The target is autophagy-related protein 8e, a small ubiquitin-like protein of the ATG8 family. The site is a stretch of β-strands flanked by helices, with hydrophobic patches ringed by charged residues.

Target sequence: MNKGSIFKMDNDFEKRKAEAGRIREKYPDRIPVIVEKAEKSEVPNIDKKKYLVPSDLTVGQFVYVIRKRIKLSAEKAIFIFVDNVLPPTGELMSSVYEDKKDEDGFLYITYSGENTFGASSI

The binder is an antibody Fv, starting as: VH: QVQLVQSGAEVKKPGASVKVSCKASGYTFTYYYINWVRQAPGQGLEWMGWINPRNGRTDYAQKVQGRVTMTADTSTSTAYMDLRSLRSDDTAVYYCARNSLFDLFGALDVWGQGTTVTVSS VL: DIVMTQTPLSLSVTPGQPASISCKSSQSLDGDGFDNPLYWYLQKPGQPPQLLIYEISNRASGVPDRFSGSGSGTDFTLKISRVEAEDVGIYYCMQNKETPLTFGQGTKVEIK

The predicted pose of the binder on its target:
């Protein structure tokens, strides 16, 4: 289901699956990731949502990449979520991918300025 | 200030080798490929290959396959290009340039100043 | 290998006049759904190349808005709306859809 994902709303499942499959074959040491802002979060929008992430990058390192991409000021916090869960910063992105990838073969990540995703309202 | 600073000019005889260095600063070295691009006098740009400093993987242009070795030292944030069995048509300015590991087919957004290699008999 | 063909190879332009450079690829550069792998570089005299336009039409940081890129498929164009003395140099298109990365032959822009 494409709940809450603009990328899923703009692209049908067969197209997404075919794209992820081609990418994984062509770049087996990188993982295809979709990054979208959490609904109602006040952090800046991201200008690019499709990433190829090195499989040996940690979650914390990828948070730093997102922080730089949205030009977030140093005193503001940012968190990333996969299936509404905050992954440990020391976990490898490849481990997150194998555990949480969508049926289409992409890993969907939401970022927010708050450490509690979806708890209050949708 | 993101920089790539290359080693100085070299004059070589045919059959010799040259090793050009490219020191990175101002960014996370392991987040970018390092590409090598050369330019013969009065000519256009020719891609020679890239190295992924994160895992040491390389991809070389067919024209230089077998004669080139690209390496990276993450402890010094320095990439190297070693070209062997030099010929007069290897006379060129050699550039290093980076592109992001995070972008599919990303831009060569920062270039070194270039290293002139002259191969003459 | 993807061959990149630029026209013209040389332009002599009166200051303040527009300039247009064509770049054609031997294969479509339409991406795998991720990127538009067409870039423009300027090499000013005695300098390394510098990124001008990324992904067909996006200006790199610090690039004046008189530069614009457009195109799709196999046909791409760089336009300079008003050429200035600092725009002198050789312009290259580049594809990064596949290795080897390949450049056009270059277009030399001069002020007359």
């Amino acid at each position: 289901m494409n709940k809450g994902s603009i990328f899923k709303m703009d692209n049908d499942f067969e197209k997404r699956k075919a794209e992820a499959g081609r990418i994984r074959e062509k770049y087996p040491d990188r993982i295809p990731v979709i990054v979208e802002k959490a609904e109602k979060s006040e952090v800046p929008n991201i200008d690019k949502k499709k990433y190829l992430v090195p499989s040996d990058l940690t979650v914390g390192q990828f948070v730093y990449v997102i922080r730089k991409r949205i030009k977030l000021s140093a005193e503001k916090a940012i968190f990333i979520f996969v299936d509404n869960v905050l992954p440990p910063t020391g976990e490898l992105m490849s481990s997150v991918y194998e555990d949480k990838k969508d049926e289409d073969g992409f890993l969907y990540i939401t970022y927010s300025g708050e450490n509690t995703f979806g708890a209050s309202s949708i | 200030q993101v920089q790539l600073v290359q080693s100085g000019a070299e004059v070589k005889k045919p059959g010799a080798s040259v090793k050009v260095s490219c020191k990175a600063s101002g960014y996370t070295f392991t987040y970018y490929y390092i590409n090598w691009v050369r330019q013969a006098p009065g000519q256009g740009l020719e891609w020679m290959g890239w190295i992924n400093p994160r895992n040491g993987r390389t991809d070389y242009a067919q024209k230089v396959q077998g004669r080139v070795t690209m390496t990276a030292d993450t402890s010094t944030s320095t990439a190297y290009m070693d070209l062997r069995s030099l010929r007069s048509d290897d006379t060129a300015v050699y550039y290093c340039a980076r592109n992001s590991l995070f972008d599919l087919f990303g831009a060569l957004d920062v270039w070194g100043q270039g290293t002139t290699v002259t191969v003459s008999s | 290998d993807i061959v990149m063909t630029q026209t013209p190879l040389s332009l002599s332009v009166t200051p303040g006049q527009p300039a247009s450079i064509s770049c054609k690829s031997s294969q479509s550069l339409d991406g795998d759904g991720f990127d538009n792998p067409l870039y423009w570089y300027l090499q000013k005299p005695g300098q390394p190349p510098q990124l001008l336009i990324y992904e067909i039409s996006n200006r790199a940081s610090g690039v004046p808005d008189r530069f614009s890129g457009s195109g799709s498929g196999t046909d791409f164009t760089l336009k300079i709306s008003r050429v200035e003395a600092e725009d002198v140099g050789i312009y290259y298109c580049m594809q990064n859809k596949e290795t080897p990365l390949t450049f056009g032959q270059g277009t030399k822009v001069e002020i007359k």

Numbering runs sequentially along each chain and follows no antibody scheme. Binder residues are marked heavy-chain or light-chain, and unmarked residues belong to the target. All structures and outcomes here are computed predictions, untested by experiment.

At the start, heavy-chain F102 in CDR-H3 lies against V53, P54, L57, F62 and V65, while light-chain F34 in CDR-L1 rests on I23, K50, L52 and F106. Each design is built on, and compared with, the best so far: the current lead.

## Design 1: heavy-chain D103E

Should we worry that heavy-chain D103E might wreck binding? No, it is predicted to enhance it.

The aspartate in CDR-H3 forms salt bridges with K48 and R69, whereas the glutamate in this model pairs only with R69. Elsewhere, light-chain D32 gains a salt bridge to R22 and a hydrogen bond to Y27, while heavy-chain F105 leaves Y27. The longer acid may reach its partner more comfortably, but the contacts do not clearly explain the gain. This design becomes the current lead.

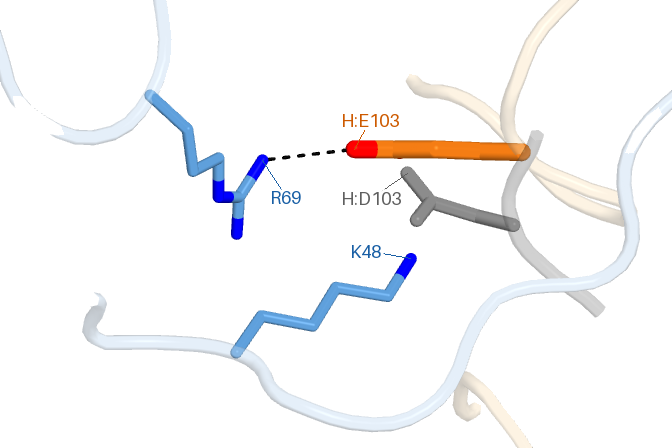
Heavy-chain D103E beside K48 and R69, with the old side chain in gray, the new one in orange and target residues in blue. These views use one predicted model apiece and draw its polar contacts as dashes; the discussion ignores those that don't recur across predictions.

## Design 2: light-chain F34W/D35G

Would light-chain F34W/D35G make a stronger or a weaker candidate? Much stronger, the prediction suggests.

The tryptophan keeps the phenylalanine's contacts with I23, K50, Y51 and L52, extends to F106 and hydrogen-bonds to E19. Next to it in CDR-L1, the glycine gives up the aspartate's salt bridge to K48. The antibody also shifts, bringing heavy-chain Y31 onto L57 and V65. A larger ring with a hydrogen-bond donor plausibly suits this pocket and its acidic rim, though the glycine's flexibility could matter too. Neither substitution is tried alone, and both are carried forward.

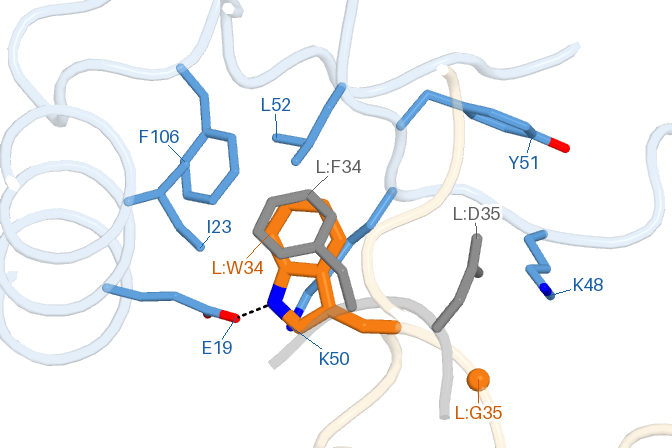
Light-chain F34W/D35G among E19, I23, K48, K50, Y51, L52 and F106.

## Design 3: heavy-chain Y31D, light-chain D32N

Is heavy-chain Y31D/light-chain D32N something we would regret ordering? Probably; predicted binding gets worse.

In CDR-H1, the tyrosine covers L57 and V65, while the aspartate only grazes L57. On the light chain, the asparagine replaces a like-charge approach to E19 with a hydrogen bond and keeps the backbone bond to K50. That exchange looks favorable, so lost hydrophobic packing is the likelier cost. The current lead stays.

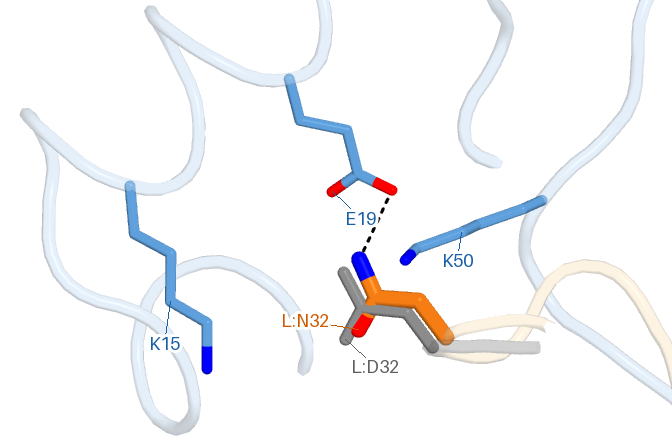
Light-chain D32N near K15, E19 and K50.

## Design 4: heavy-chain N52K/L104K

Is there reason to fear heavy-chain N52K/L104K? Yes, binding is predicted to worsen sharply.

The CDR-H2 lysine trades the asparagine's hydrogen bond to D29 for a salt bridge with D56. In CDR-H3, the leucine lies against I23, Y27 and L52; its replacement loses I23 and brings a positive charge close to R30. The antibody moves, and heavy-chain Y31 leaves L57 and V65. Repulsion and lost packing may outweigh the new salt bridge, and neither lysine is kept.

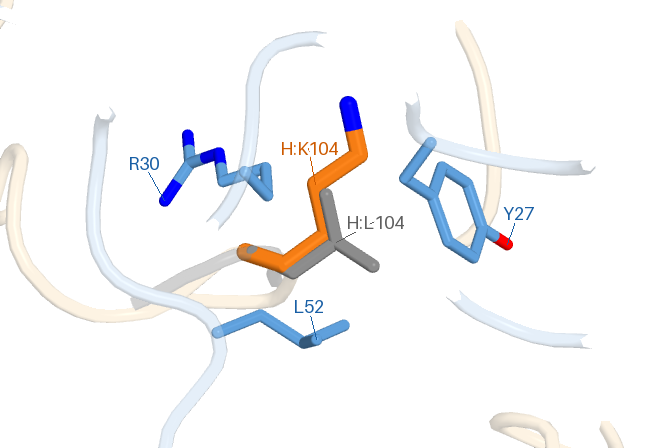
Heavy-chain L104K near Y27, R30 and L52, with the old binder laid onto the new pose.

## Design 5: heavy-chain N55E

Does heavy-chain N55E strengthen or weaken the candidate? It is predicted to weaken it greatly.

This CDR-H2 asparagine hydrogen-bonds to D29. Glutamate cannot donate that bond and sets one negative charge beside another. The neighboring heavy-chain N52 and heavy-chain R57 also lose hold of D29, suggesting that repulsion disturbs the loop around it. The asparagine stays.

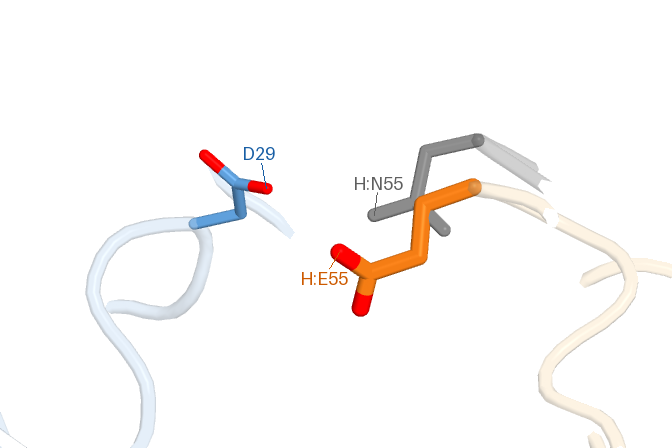
Heavy-chain N55E beside D29.

## Design 6: heavy-chain F102L, light-chain D32G

Would we regret choosing heavy-chain F102L/light-chain D32G? Probably; modelled binding is far worse.

The CDR-H3 leucine still touches V53, P54 and V65, but loses the phenylalanine's contacts with L57 and F62, along with its backbone hydrogen bond to L52. The CDR-L1 glycine removes an acid near E19 and here lacks the backbone bond to K50. An underfilled hydrophobic pocket is a plausible cause, although this pair alone cannot establish it. Both substitutions are dropped.

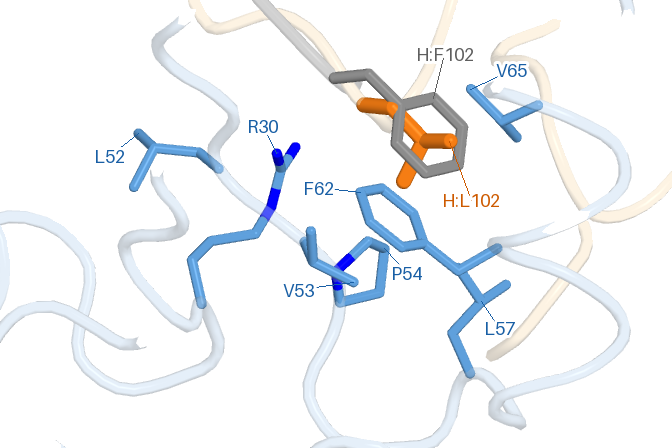
Heavy-chain F102L among L52, V53, P54, L57, F62 and V65.

## Design 7: heavy-chain F102M/E103K

Should heavy-chain F102M/E103K make us nervous about binding? Yes, a large loss is predicted.

The variant cannot be placed reliably on the target, so only the old contacts can guide us. In the current lead, the phenylalanine fills its pocket, and the adjacent glutamate forms salt bridges with K48 and R69. Methionine lacks the flat ring, and lysine would face positive charges. Either could hurt, and neither is carried forward.

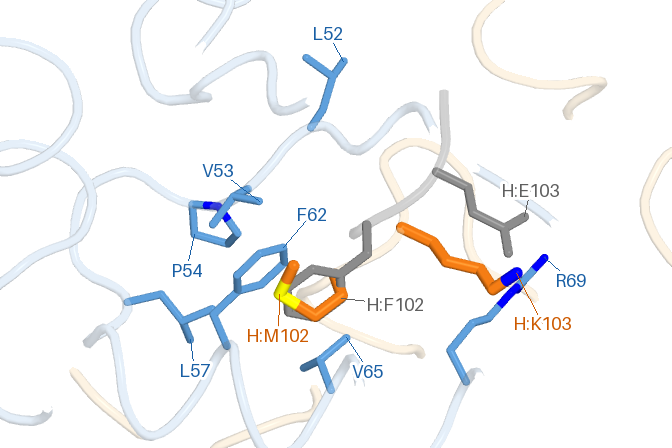
Heavy-chain F102M/E103K with L52, V53, P54, L57, F62, V65 and R69.

## Design 8: heavy-chain F102V, light-chain G33Q

Is heavy-chain F102V/light-chain G33Q a stronger or a weaker prospect? Far weaker, by the prediction.

Again the modelled pose is too uncertain to read. Valine is probably too short to span the pocket from V53 to F62 as phenylalanine does. The CDR-L1 glycine only brushes K50, but a glutamine there might crowd or reshape the loop. The current lead is unchanged.

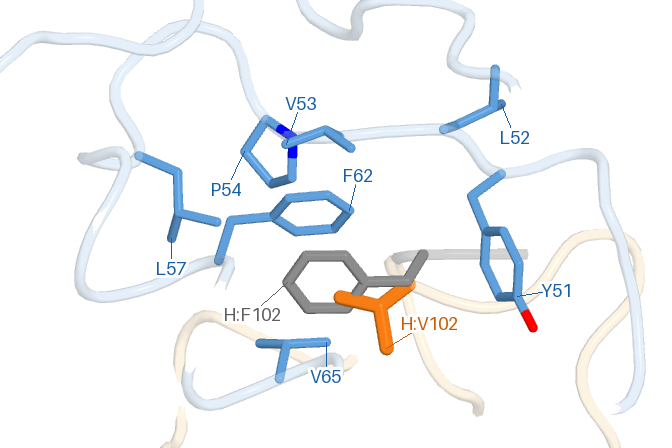
Heavy-chain F102V laid onto the earlier design's pose, near L52, V53, P54, L57, F62 and V65.

## Design 9: heavy-chain Y33S/E103D

Would ordering heavy-chain Y33S/E103D be cause for regret? Probably; predicted binding falls steeply.

The CDR-H1 tyrosine lies against R30 and hydrogen-bonds to it, whereas the serine makes no consistent contact. The CDR-H3 aspartate keeps R69 but loses the glutamate's salt bridge to K48 and its backbone bond to R30. The pose also shifts, taking heavy-chain Y31 off L57 and V65. Both shorter side chains may simply lack the reach, and both are set aside.

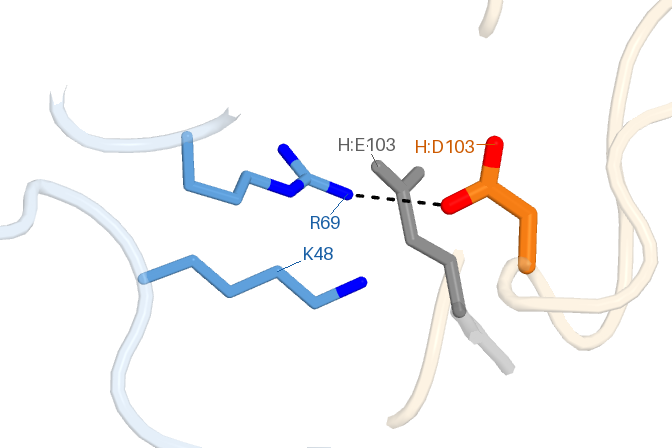
Heavy-chain E103D beside K48 and R69.

## Design 10: heavy-chain Y33W

Need we worry about heavy-chain Y33W? Yes, binding is expected to be much worse.

Tryptophan is still aromatic, but it loses the tyrosine's hydrogen bond and scarcely meets R30. Heavy-chain E103 loses its backbone bond to that arginine, and CDR-H2 contacts with D29 slip too. The position seems to depend on tyrosine's particular shape and hydroxyl, which extra bulk cannot replace. The tyrosine stays.

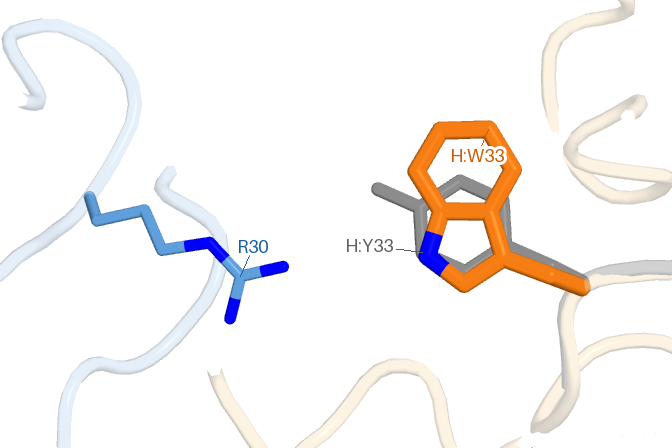
Heavy-chain Y33W beside R30, with the old binder laid onto the new pose.

## Design 11: light-chain D32G

Would light-chain D32G alone give a stronger or a weaker candidate? Neither; its predicted binding is about the same.

The backbone hydrogen bond to K50 needs no side chain and survives, while removing the acid near E19 brings no evident benefit. This result points to heavy-chain F102L as the main source of the loss in design 6. The current lead stays as it is.

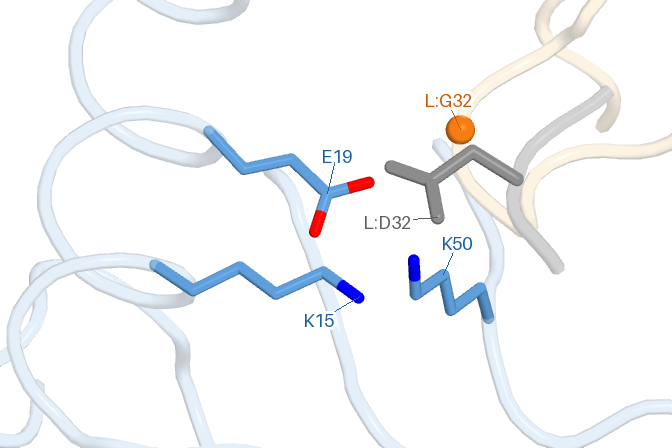
Light-chain D32G near K15, E19 and K50.

## Design 12: heavy-chain L104E, light-chain D32Q

Is heavy-chain L104E/light-chain D32Q an order we would regret? No, it is predicted to improve binding.

The CDR-H3 glutamate gives up the leucine's contacts with I23 and L52, but stays against Y27, hydrogen-bonds to it and forms a salt bridge with K26. The CDR-L1 glutamine only skims the target, and the backbone bond to K50 passes to light-chain G33. Some contacts with D29 and R30 are lost.

Since removing the light-chain acid did little in design 11, the new acid on this basic rim is the likelier contributor, though no variant isolates it. Both substitutions enter the current lead.

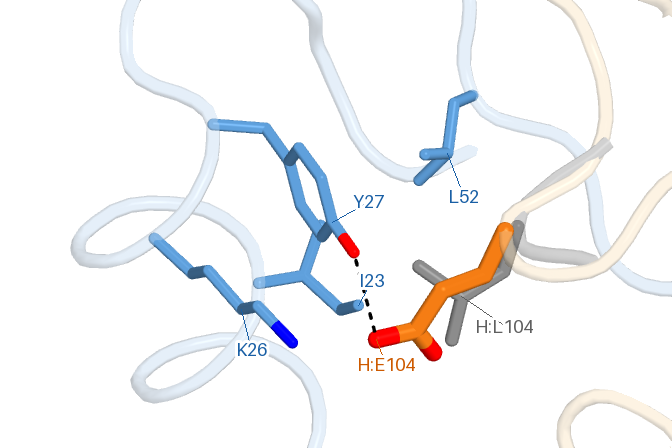
Heavy-chain L104E among I23, K26, Y27 and L52.

## Design 13: heavy-chain Y33W/E103Q

Might heavy-chain Y33W/E103Q damage binding? Yes, severely, according to the prediction.

No dependable pose emerges. The substitutions remove the tyrosine that hydrogen-bonds to R30 and neutralize the glutamate that pairs with K48 and R69. Because the tryptophan is already costly alone in design 10, we cannot tell how much the lost charge adds. Neither is kept.

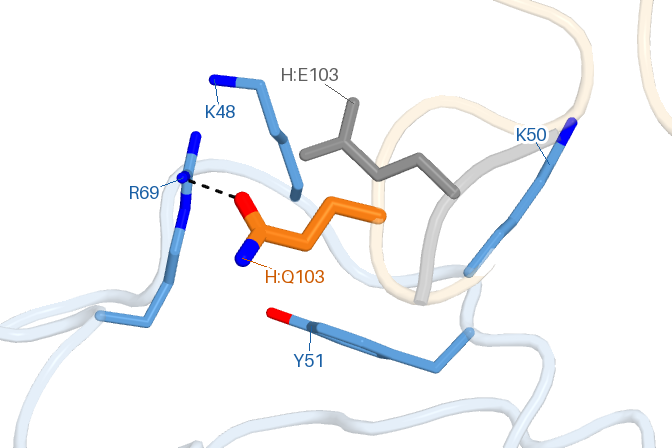
Heavy-chain E103Q with K48, K50, Y51 and R69.

## Design 14: heavy-chain R54L/F102M

Does heavy-chain R54L/F102M come out stronger or weaker? Its computed binding is far weaker.

In the current lead, the CDR-H2 arginine rests on P54 and forms a salt bridge with D56, which leucine cannot do. Methionine again removes the ring from the CDR-H3 anchor. Both losses are plausible causes, but there is no trustworthy pose to check them against. The current lead holds.

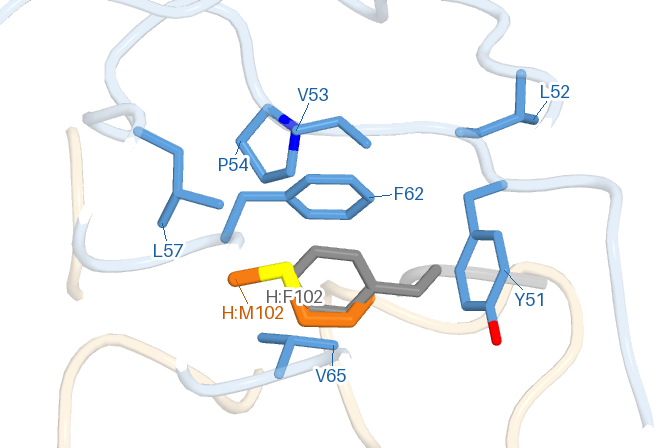
Heavy-chain F102M with L52, V53, P54, L57, F62 and V65.

## Design 15: heavy-chain Y31F/R54E

Would we be sorry to have ordered heavy-chain Y31F/R54E? Probably; predicted binding is much worse.

The CDR-H1 phenylalanine covers L57 and V65 just as the tyrosine does. In CDR-H2, however, glutamate turns the arginine's salt bridge with D56 into a meeting of like charges. That reversal is the likelier cause, and a new salt bridge from heavy-chain R57 to D29 does not appear to compensate. Neither substitution is kept.

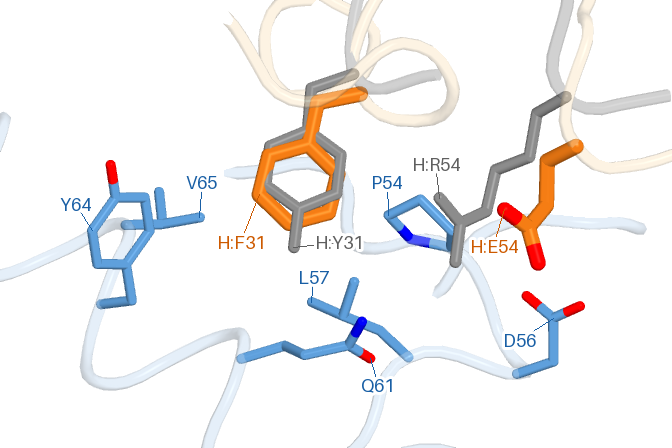
Heavy-chain Y31F/R54E near P54, D56, L57, Q61, Y64 and V65.

## The best design and what the target wants

Design 12 is the best of the series and is predicted to bind far better than the start, with a confidently modelled interface. It carries heavy-chain D103E/L104E and light-chain D32Q/F34W/D35G.

Final sequence: VH: QVQLVQSGAEVKKPGASVKVSCKASGYTFTYYYINWVRQAPGQGLEWMGWINPRNGRTDYAQKVQGRVTMTADTSTSTAYMDLRSLRSDDTAVYYCARNSLFEEFGALDVWGQGTTVTVSS VL: DIVMTQTPLSLSVTPGQPASISCKSSQSLDGQGWGNPLYWYLQKPGQPPQLLIYEISNRASGVPDRFSGSGSGTDFTLKISRVEAEDVGIYYCMQNKETPLTFGQGTKVEIK

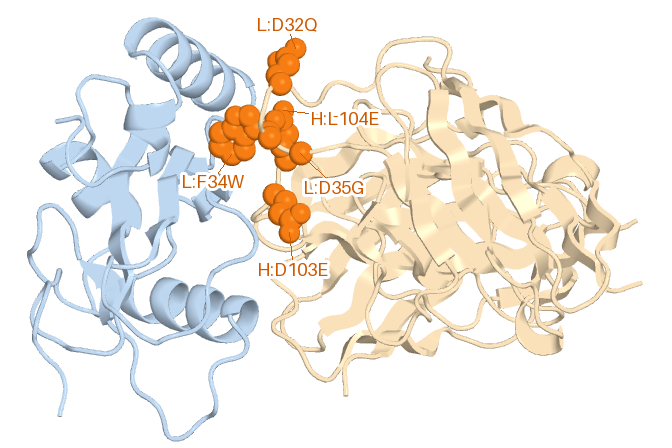
The whole final complex, with the target in pale blue, the binder in pale orange and side chains that differ from the start as orange spheres.

The predictions favor a large aromatic side chain in each hydrophobic pocket. Heavy-chain F102 fills the one lined by V53, P54, L57, F62 and V65 while its backbone pairs with L52. Light-chain W34, introduced together with light-chain G35, occupies the one around I23, L52 and F106 and bonds to E19. Heavy-chain Y31 adds aromatic cover over L57 and V65.

Around these anchors, the predictions favor complementary charge with enough reach: heavy-chain E103 toward K48 and R69, heavy-chain E104 toward K26, and heavy-chain R54 toward D56. They also favor the hydrogen bonds from heavy-chain Y33 to R30 and from heavy-chain N55 to D29. Light-chain position 32 appears more forgiving.

They disfavor an acid beside D29 and a tryptophan in place of heavy-chain Y33. On the less direct evidence of paired substitutions, it also seems best to avoid nonaromatic replacements for heavy-chain F102, an acid facing D56 or the L57 patch, and a positive charge near R30, K48 or R69.